# Reading a minibinder interface, mutation by mutation

The target is a chalcone isomerase domain-containing protein from Gammaproteobacteria, possibly just one domain of it.

Target sequence: MKPLSNSLGLLLLLCLLAGHGHARINPLHDYPTLQAVGSGELTWLGFKVYQATLYAPLGEYGPDQLHALEIVYRMTISREQLAKTSLKEIEKIQGRRFADRTAILDRFKAVFPDVSDGDAILGVHLPGEGARFYTRSEYLGPIDDPELAAAFFDIWLSPATTKPVLRRGLLGEAE

Starting minibinder, 77 residues: MTKEEKYEKVLIAKRELFEEDNEELQEFIREYLESGGNLSKDELSKRLQEIVEDDSDDFPLFKKFVFKILDVPEDDN

Modelled complex:
């Protein structure tokens, strides 16, 4: 008798059922434990700029653990402006100006696309290693500098963020 | 929005994008609002660029928000 072949068939069926239960967003298929923690919307001067969602393993954010931030834009913004705004926010949070601004801007422009209304960027933070960036269907590239990657995610997630209402929404906190 | 709210939002946009105030911009926007928006889209854009005196990539974003604040129709992409 071959009880192993029956057990193998059951295991294959269970794998198919488990894999069939949820559609994955293409850029998140490499990070299967990421689940939504919370979300928020950035407005500026009364206008919608983007919607953001924070993802973390099992929906539980820790700053030293893998996490991801998905930004869905509500307006057209160039890669140059995305890079400049990101650096300005980092400098505000850190309370300093970077001497190597051009190099930092070039790093951001290498991974940021131009975006239009409805376009999404997913940034995946691997604390201590760097960050990886995606559209809904395309890998955009890494930031391999772990300090720059952490500074980038601090834009939204630092307690010193200039957008505390957005931060609370991303962390799943009411009010 | 009221005219005063529009005026204040334009000044905030200038300060936050360029990190400085501009008295000529303040006077221009107030006069524009008082006139009921008597400039064409192209004339408004040209005057804003002349007053801000900034050739950087920040001006297109500033103009985009100023047009939104002043209810000026955006150009098609």
């Amino acid at each position: 008798m071959k009880p192993l072949s029956n057990s193998l068939g059951l295991l294959l069926l269970l794998c198919l059922l488990a894999g069939h239960g949820h559609a994955r967003i293409n850029p998140l298929h490499d990070y299967p434990t990421l689940q939504a923690v919370g979300s928020g919307e950035l407005t500026w001067l009364g206008f919608k700029v983007y919607q953001a969602t924070l993802y973390a393993p099992l929906g539980e954010y820790g700053p030293d653990q893998l996490h991801a931030l998905e930004i869905v834009y509500r307006m057209t913004i160039s890669r140059e402006q995305l890079a400049k705004t990101s650096l300005k926010e980092i400098e505000k949070i850190q309370g300093r100006r970077f001497a190597d601004r051009t190099a930092i801007l070039d790093r951001f422009k290498a991974v940021f696309p131009d975006v239009s209304d409805g376009d999404a960027i997913l940034g995946v933070h691997l604390p201590g290693e760097g960050a990886r960036f995606y559209t809904r269907s395309e890998y955009l590239g890494p930031i391999d500098d772990p300090e720059l990657a952490a500074a980038f995610f601090d834009i939204w997630l630092s307690p010193a963020t200039t957008k505390p209402v957005l931060r609370r929404g991303l962390l799943g906190e009411a009010e | 929005m009221t005219k005063e709210e529009k005026y204040e939002k334009v000044l905030i946009a200038k300060r936050e994008l360029f990190e400085e105030d501009n008295e000529e911009l303040q006077e221009f926007i107030r006069e524009y609002l008082e006139s009921g928006g008597n400039l064409s889209k192209d004339e408004l854009s040209k005057r804003l660029q002349e007053i801000v005196e900034d050739d950087s990539d920040d001006f297109p974003l500033f103009k985009k928000f100023v047009f939104k604040i002043l209810d000026v129709p955006e150009d098609d992409n």

The target site has a hydrophobic part, where W44, L45, F47 and M75 sit on strands and loops, and a polar part, a helix carrying E80, Q81, K84 and K88. The starting binder faces it mainly with helices 1 and 4.

All structures and changes in binding described here are computed by a model, not measured. Each mutant is made from the best design so far, called the reference, and compared with it. Mutations are always in the binder.

## 1. L17Y + S56D

L17 in helix 1 rests against target W44, and its backbone hydrogen-bonds to target K88. Loop residue S56 grazes target K84. What do a tyrosine and an aspartate do here?

Prediction: The mutant ranks lower, and the starting design remains the reference. The model cannot place it on the target with confidence, so there are no new contacts to read. Tyrosine may be too bulky beside W44, but either mutation could be responsible.

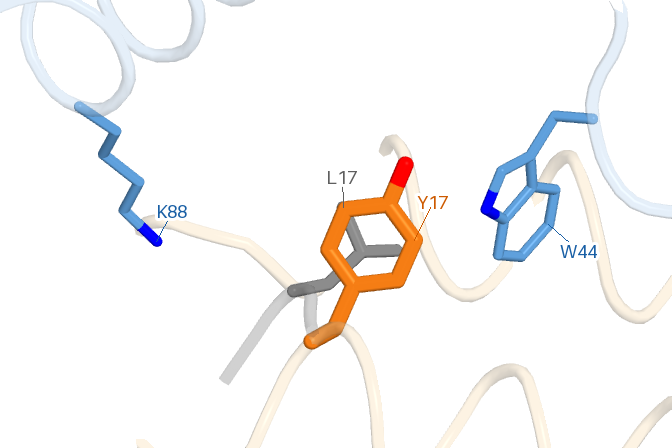
L17Y near target W44 and K88, with the old side chain in gray, the new one in orange and target residues in blue. Dashes in these pictures mark polar contacts in a single prediction; the description keeps to bonds found in a majority of the models.

## 2. D21E + K68M

Loop residue D21 has no lasting contact with the target, while K68 in helix 4 lies against target F47. What follows from lengthening the acid and exchanging lysine for methionine?

Prediction: Predicted affinity rises, and both mutations enter the reference. E21 stays out of the interface, whereas M68 touches target F47 and M75. An uncharged chain plausibly suits these hydrophobic neighbors, although K68M is not tested alone.

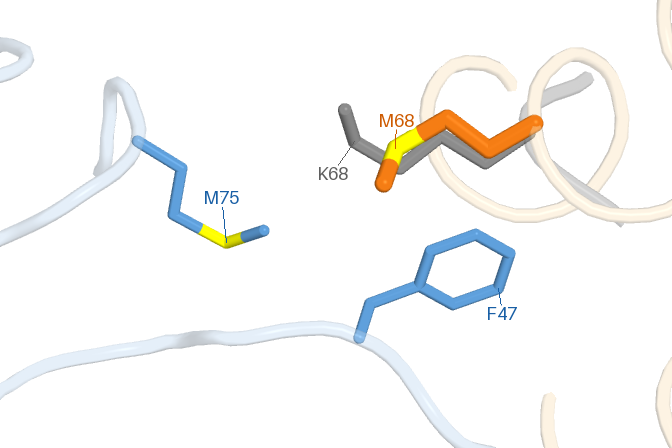
K68M with target F47 and M75.

## 3. K64Q

K64 in helix 4 only brushes target T76. Does a glutamine here make a difference?

Prediction: The mutant is predicted to bind better and becomes the reference. Q64 settles against target M75 and T76 and hydrogen-bonds to the T76 backbone. Its neutral amide seems well matched to this loop, enough to outweigh the loss of the bond between the binder's L17 backbone and target K88.

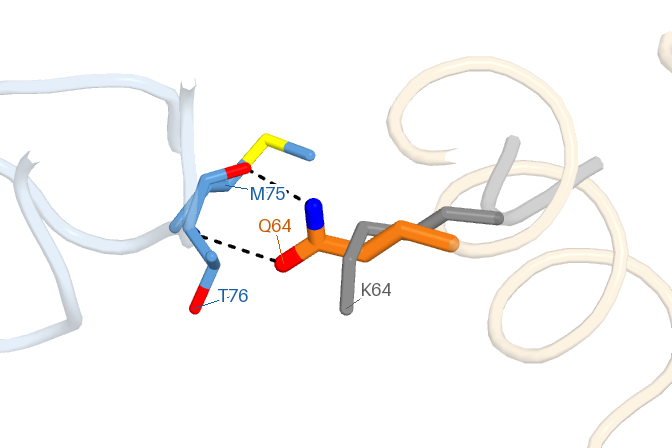
K64Q with target M75 and T76.

## 4. D58E + Q64H

In the reference, D58 in helix 4 forms a salt bridge with target K84, and Q64 holds target M75 and T76. How do a longer acid and an imidazole ring compare?

Prediction: The pair is computed to be unfavorable and is dropped. E58 bridges to both K84 and K88 of the target, and binder D57 also pairs with K84. But H64 loses the T76 hydrogen bond and scarcely reaches M75, which binder M68 also releases. The added salt bridges apparently cannot repay the looser hold on that loop.

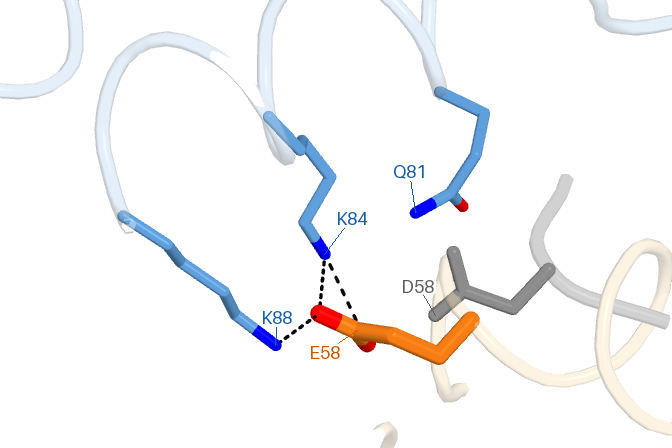
D58E with target Q81, K84 and K88.

## 5. F65M

F65 in helix 4 sits among target W44, F47 and M75. What happens when its ring gives way to a flexible chain?

Prediction: The mutant ranks higher, so M65 is carried forward. It keeps those partners and adds target L45, while binder E16 stops packing against W44. Methionine may follow this uneven surface more closely than a rigid ring can.

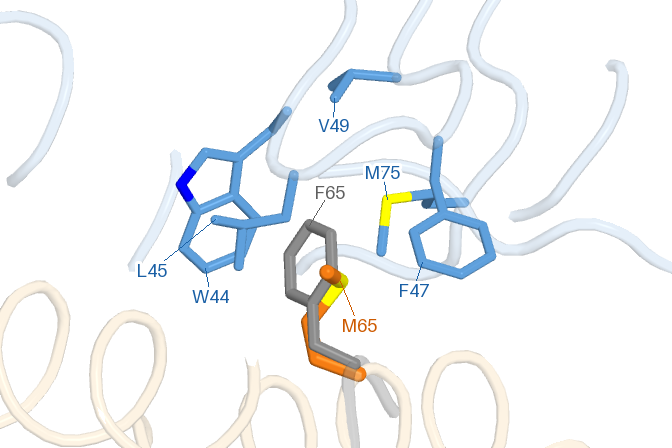
F65M among target W44, L45, F47, V49 and M75.

## 6. D57H

Loop residue D57 lies against target E80, putting like charges close together. Does replacing the acid with histidine matter?

Prediction: Predicted affinity is about the same, and the reference keeps D57. H57 still leans on E80. The repulsion probably costs little, perhaps because water screens it.

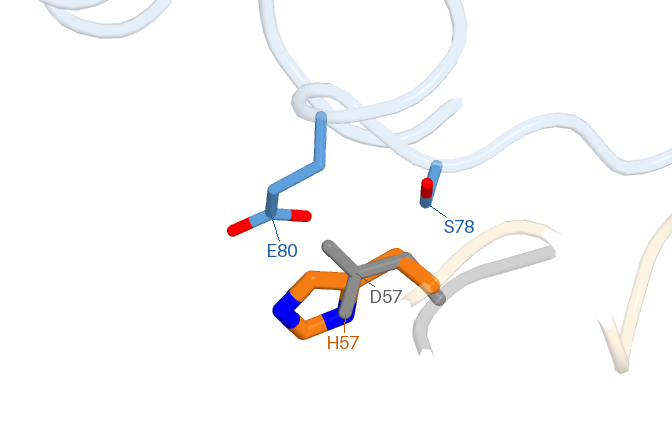
D57H with target S78 and E80.

## 7. K9V + A13F

In helix 1, K9 lies along target L45 and hydrogen-bonds to its backbone, while A13 touches target W44 in the starting design. How does the site receive more hydrophobic residues at both positions?

Prediction: The mutant is far less likely to bind, by the model, and is set aside. No reliable bound arrangement emerges. Valine cannot supply lysine's side-chain hydrogen bond, and phenylalanine may crowd W44, but these possible costs cannot be separated.

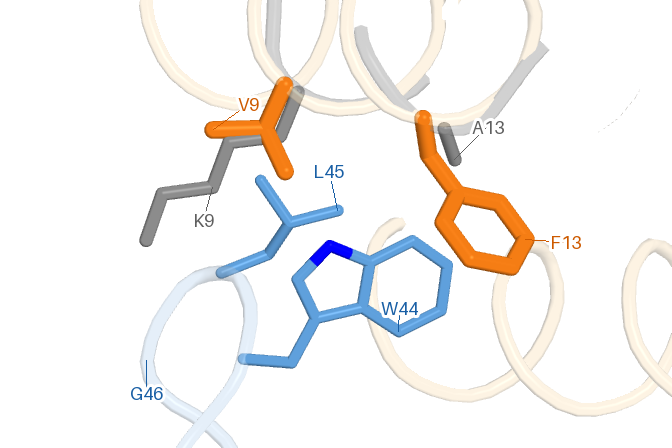
K9V + A13F laid onto the reference's pose, with target W44, L45 and G46.

## 8. D57H + P60A

D57 sits beside target E80, and P60 in helix 4 makes no regular target contact. What does histidine do when the nearby proline becomes alanine?

Prediction: The mutant ranks about level with the reference, which stays. H57 now touches and hydrogen-bonds to target S78 and E80, while A60 remains uninvolved. New hydrogen bonds may bring little when they merely replace bonds to water.

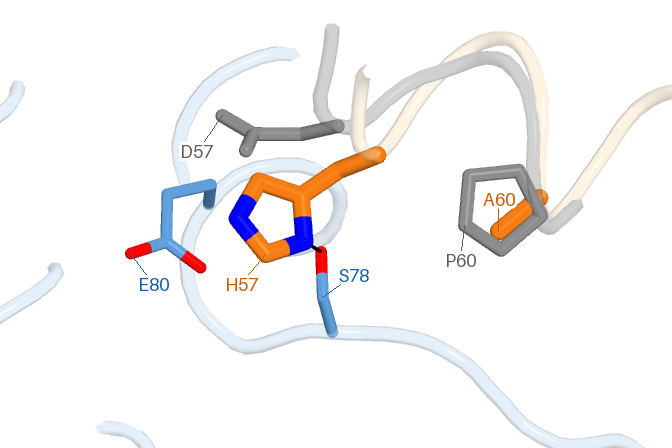
D57H + P60A with target S78 and E80.

## 9. K9R + L17A + D58E + L61F

K9 holds target L45, L17 meets target W44, D58 pairs with target K84, and L61 in helix 4 rests on target Q81. What if L17 shrinks while the others grow?

Prediction: Predicted affinity falls steeply, and none of the mutations is kept. The binder's placement is too uncertain for contacts to explain the result. Alanine may leave a gap beside W44, or the larger residues may not fit.

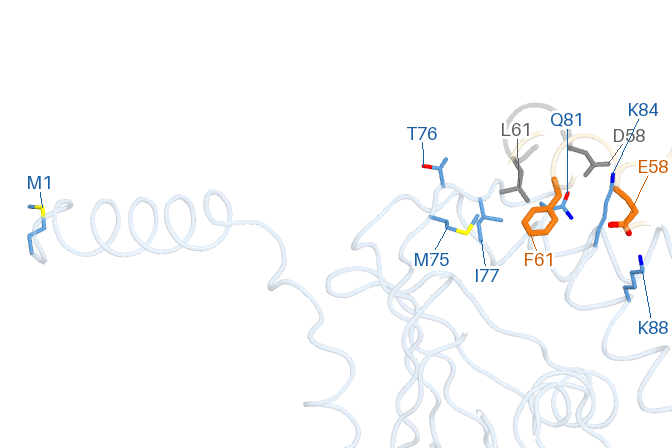
L61F + D58E with nearby target residues including I77, Q81, K84 and K88.

## 10. D58N + I69V

D58 makes its salt bridge to target K84, and I69 in helix 4 touches target F47. What comes of neutralizing one and shortening the other?

Prediction: The change is computed to be roughly neutral, and the reference stands. N58 only skims target Q81 and K84, V69 still reaches F47, and binder M65 loses touch with target M75. The salt bridge thus appears dispensable, at least in this combination.

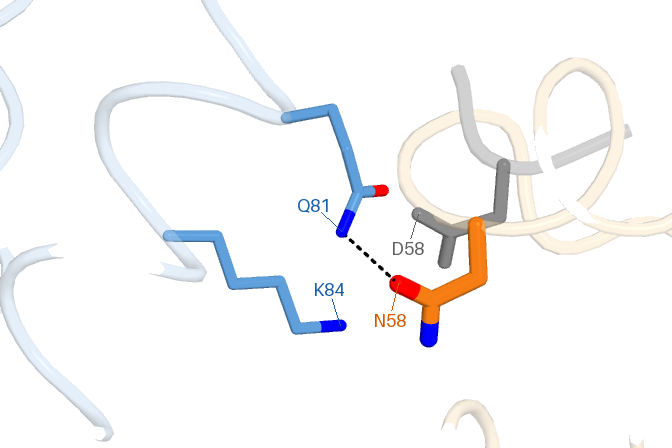
D58N with target Q81 and K84.

## 11. M65L

M65 contacts target W44, L45, F47 and M75. How does leucine, similar in size but branched, fare in its place?

Prediction: The mutant is predicted to bind worse, so M65 stays. L65 keeps W44 and M75 but misses L45 and F47, although binder E16 regains its packing against W44. Shape and reach seem to matter here beyond hydrophobicity alone.

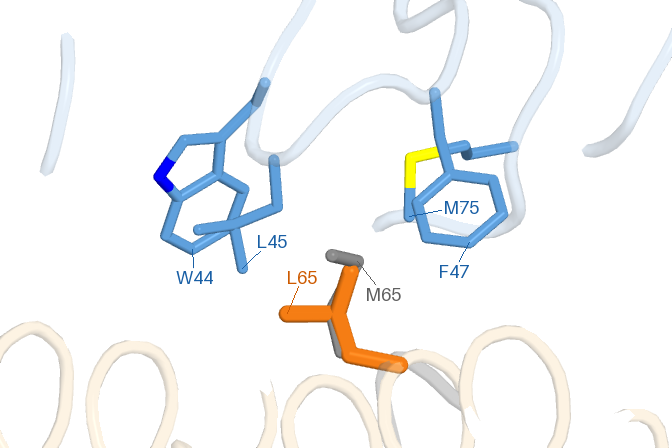
M65L with target W44, L45, F47 and M75.

## 12. M68Y

In the current reference, M68 rests on target F47. What happens when an aromatic residue faces that ring?

Prediction: The mutant ranks lower and is not kept. Y68 touches both F47 and target M75, so the contacts do not explain the drop. A stiff ring or its polar hydroxyl may be awkward to accommodate.

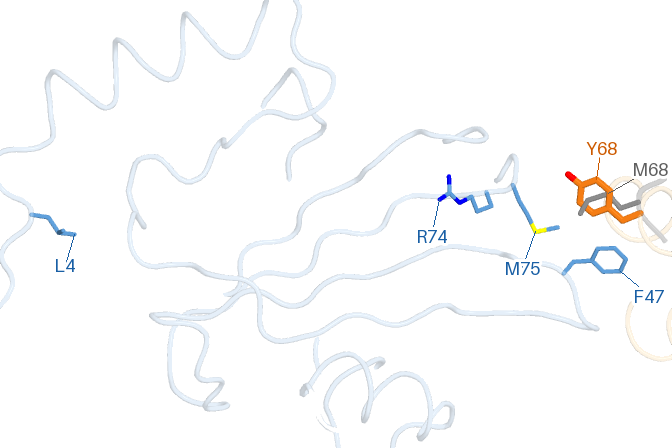
M68Y with target L4, F47, R74 and M75.

## 13. E19H + D57E + D58N + M68F

Loop residue E19 now pairs with target K88, D57 adjoins target E80, D58 pairs with target K84, and M68 meets target F47. What results from rearranging these charges and adding a phenyl ring?

Prediction: The combination is computed to be strongly unfavorable, leaving the reference unchanged. H19 and N58 lose their salt bridges, though E57 picks up K84. F68 contacts target G46 and F47, while binder I69 loses F47 and binder K9 loses its hydrogen bond to target L45. The cost may be spread across both parts of the site.

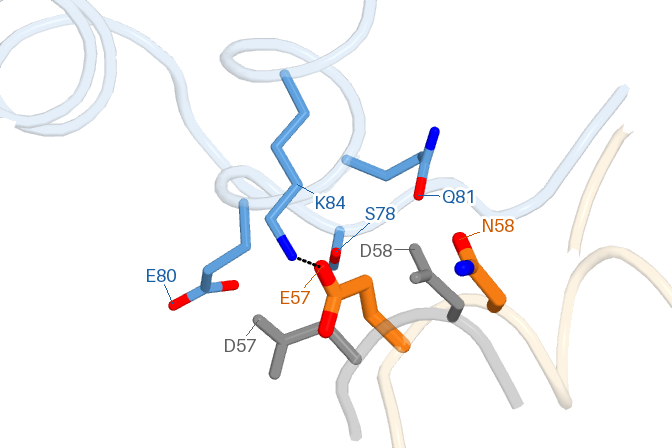
D57E + D58N with target S78, E80, Q81 and K84.

## 14. D57A + M65I + V66A + M68K

D57 neighbors target E80, M65 spans the hydrophobic patch, M68 touches target F47, and V66 in helix 4 has no consistent target partner. Where does changing them together leave the binder?

Prediction: It is about as likely to bind as before, by the model, and the reference is retained. A57 grazes target S78 and E80, and A66 stays clear. I65 touches only target W44 and F47, while K68 reaches F47 and M75. The effects may offset one another, so methionine is not strictly required at either position.

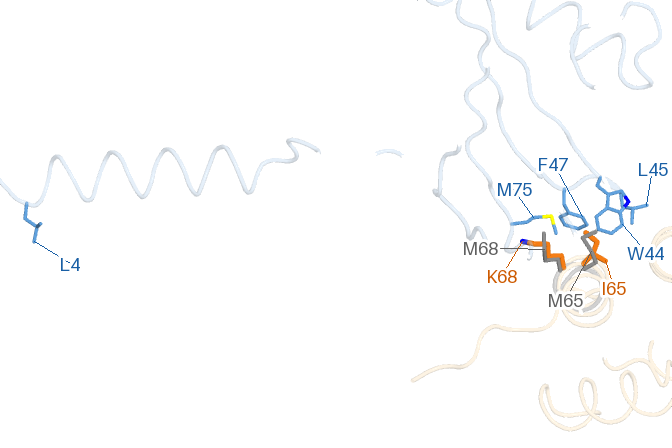
M65I + M68K with target L4, W44, L45, F47 and M75.

## 15. M65W + M68K

M65 lies among target W44, L45, F47 and M75, with M68 alongside on F47. What does tryptophan at 65 do in company with lysine at 68?

Prediction: Predicted affinity falls, and both methionines stay. W65 keeps the old partners and adds target V49, and K68 still meets F47. However, binder E16 trades its hydrogen bond to W44 for packing, L17 leaves W44, and I69 leaves F47. The large ring may gain its contacts at its neighbors' expense, though K68 could contribute.

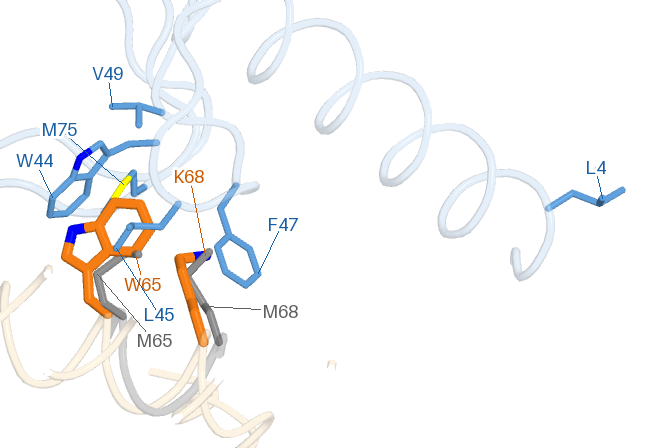
M65W + M68K with target L4, W44, L45, F47, V49 and M75.

## 16. L11M + K14Y + V52T + M65F

L11 and K14 in helix 1 and V52 in helix 3 have no sustained target contacts, whereas M65 sits in the hydrophobic patch. What if phenylalanine returns alongside these outlying mutations?

Prediction: The mutant ranks lower and is discarded. M11, Y14 and T52 stay off the target. F65 meets target W44, F47 and M75 but not L45. Binder K9 no longer packs against L45, L17 loses W44, and E16 touches W44 without its hydrogen bond. This agrees with the earlier preference for methionine over phenylalanine, though the other mutations may also disturb helix 1.

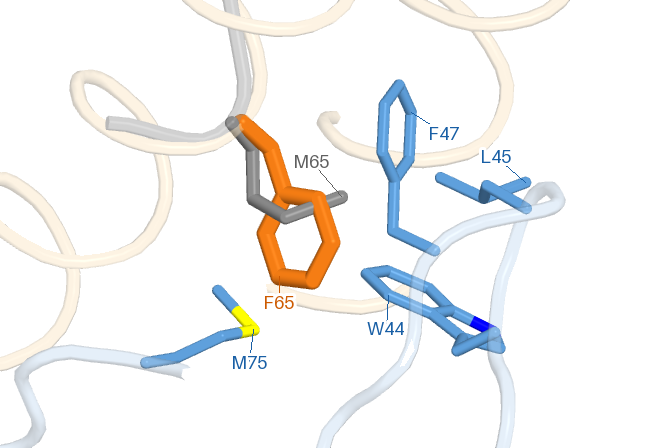
M65F with target W44, L45, F47 and M75.

## 17. E16D + E34D + K46R + D75S

E16 in helix 1 hydrogen-bonds to target W44. Binder E34 in helix 2, K46 in helix 3 and loop residue D75 make no persistent target contact. What does a shorter acid at 16 do in this company?

Prediction: The mutant is predicted to bind better and becomes the reference. D16 keeps the hydrogen bond and also packs against W44, and binder D58 gains a hydrogen bond to target Q81. D34, R46 and S75 remain outside the interface. A closer fit at W44 is a plausible cause, but E16D is not tested alone.

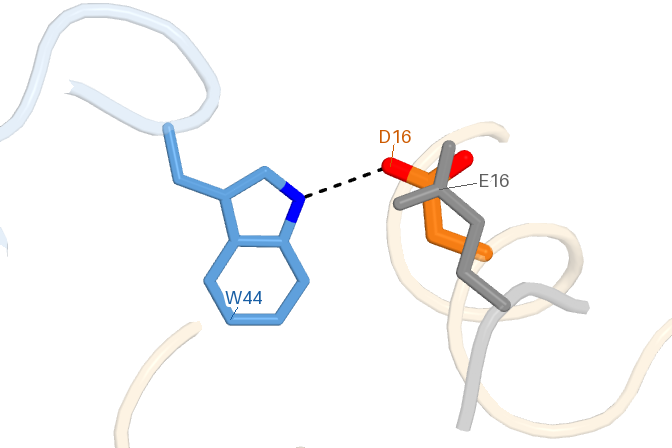
E16D with target W44.

## What this target wants from a binder

The best design is mutant 17, which carries E16D + D21E + E34D + K46R + K64Q + F65M + K68M + D75S. It ranks far higher than the start, and its interface is predicted with confidence.

Final sequence: MTKEEKYEKVLIAKRDLFEEENEELQEFIREYLDSGGNLSKDELSRRLQEIVEDDSDDFPLFKQMVFMILDVPESDN

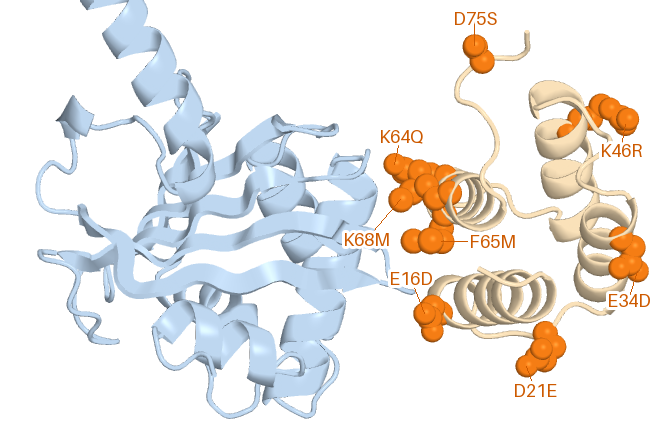
The final complex, with the target in pale blue, the binder in pale orange and side chains that differ from the start as orange spheres.

The predictions favor covering the target's hydrophobic patch with helices 1 and 4. On helix 1, K9 hydrogen-bonds to the backbone of target L45 and an acid at 16 hydrogen-bonds to target W44, while aliphatic I12 and L17 pack against those same residues. On helix 4, the clearest preferences, each isolated by a single mutation, are glutamine at 64, which bonds to the target T76 backbone, and flexible methionine at 65. Around them, L61 meets target W44 and Q81, and nonaromatic M68 and I69 cover target F47.

Binder positions 57 and 58, facing the polar helix, appear more tolerant, and extra polar contacts there bring no predicted gain in the mutants that change them. The predictions disfavor leucine or phenylalanine at 65 and tyrosine at 68. On the less certain evidence of combined mutations, they also argue against replacing K9 or L17, and against large rings at 13, 61 or 65.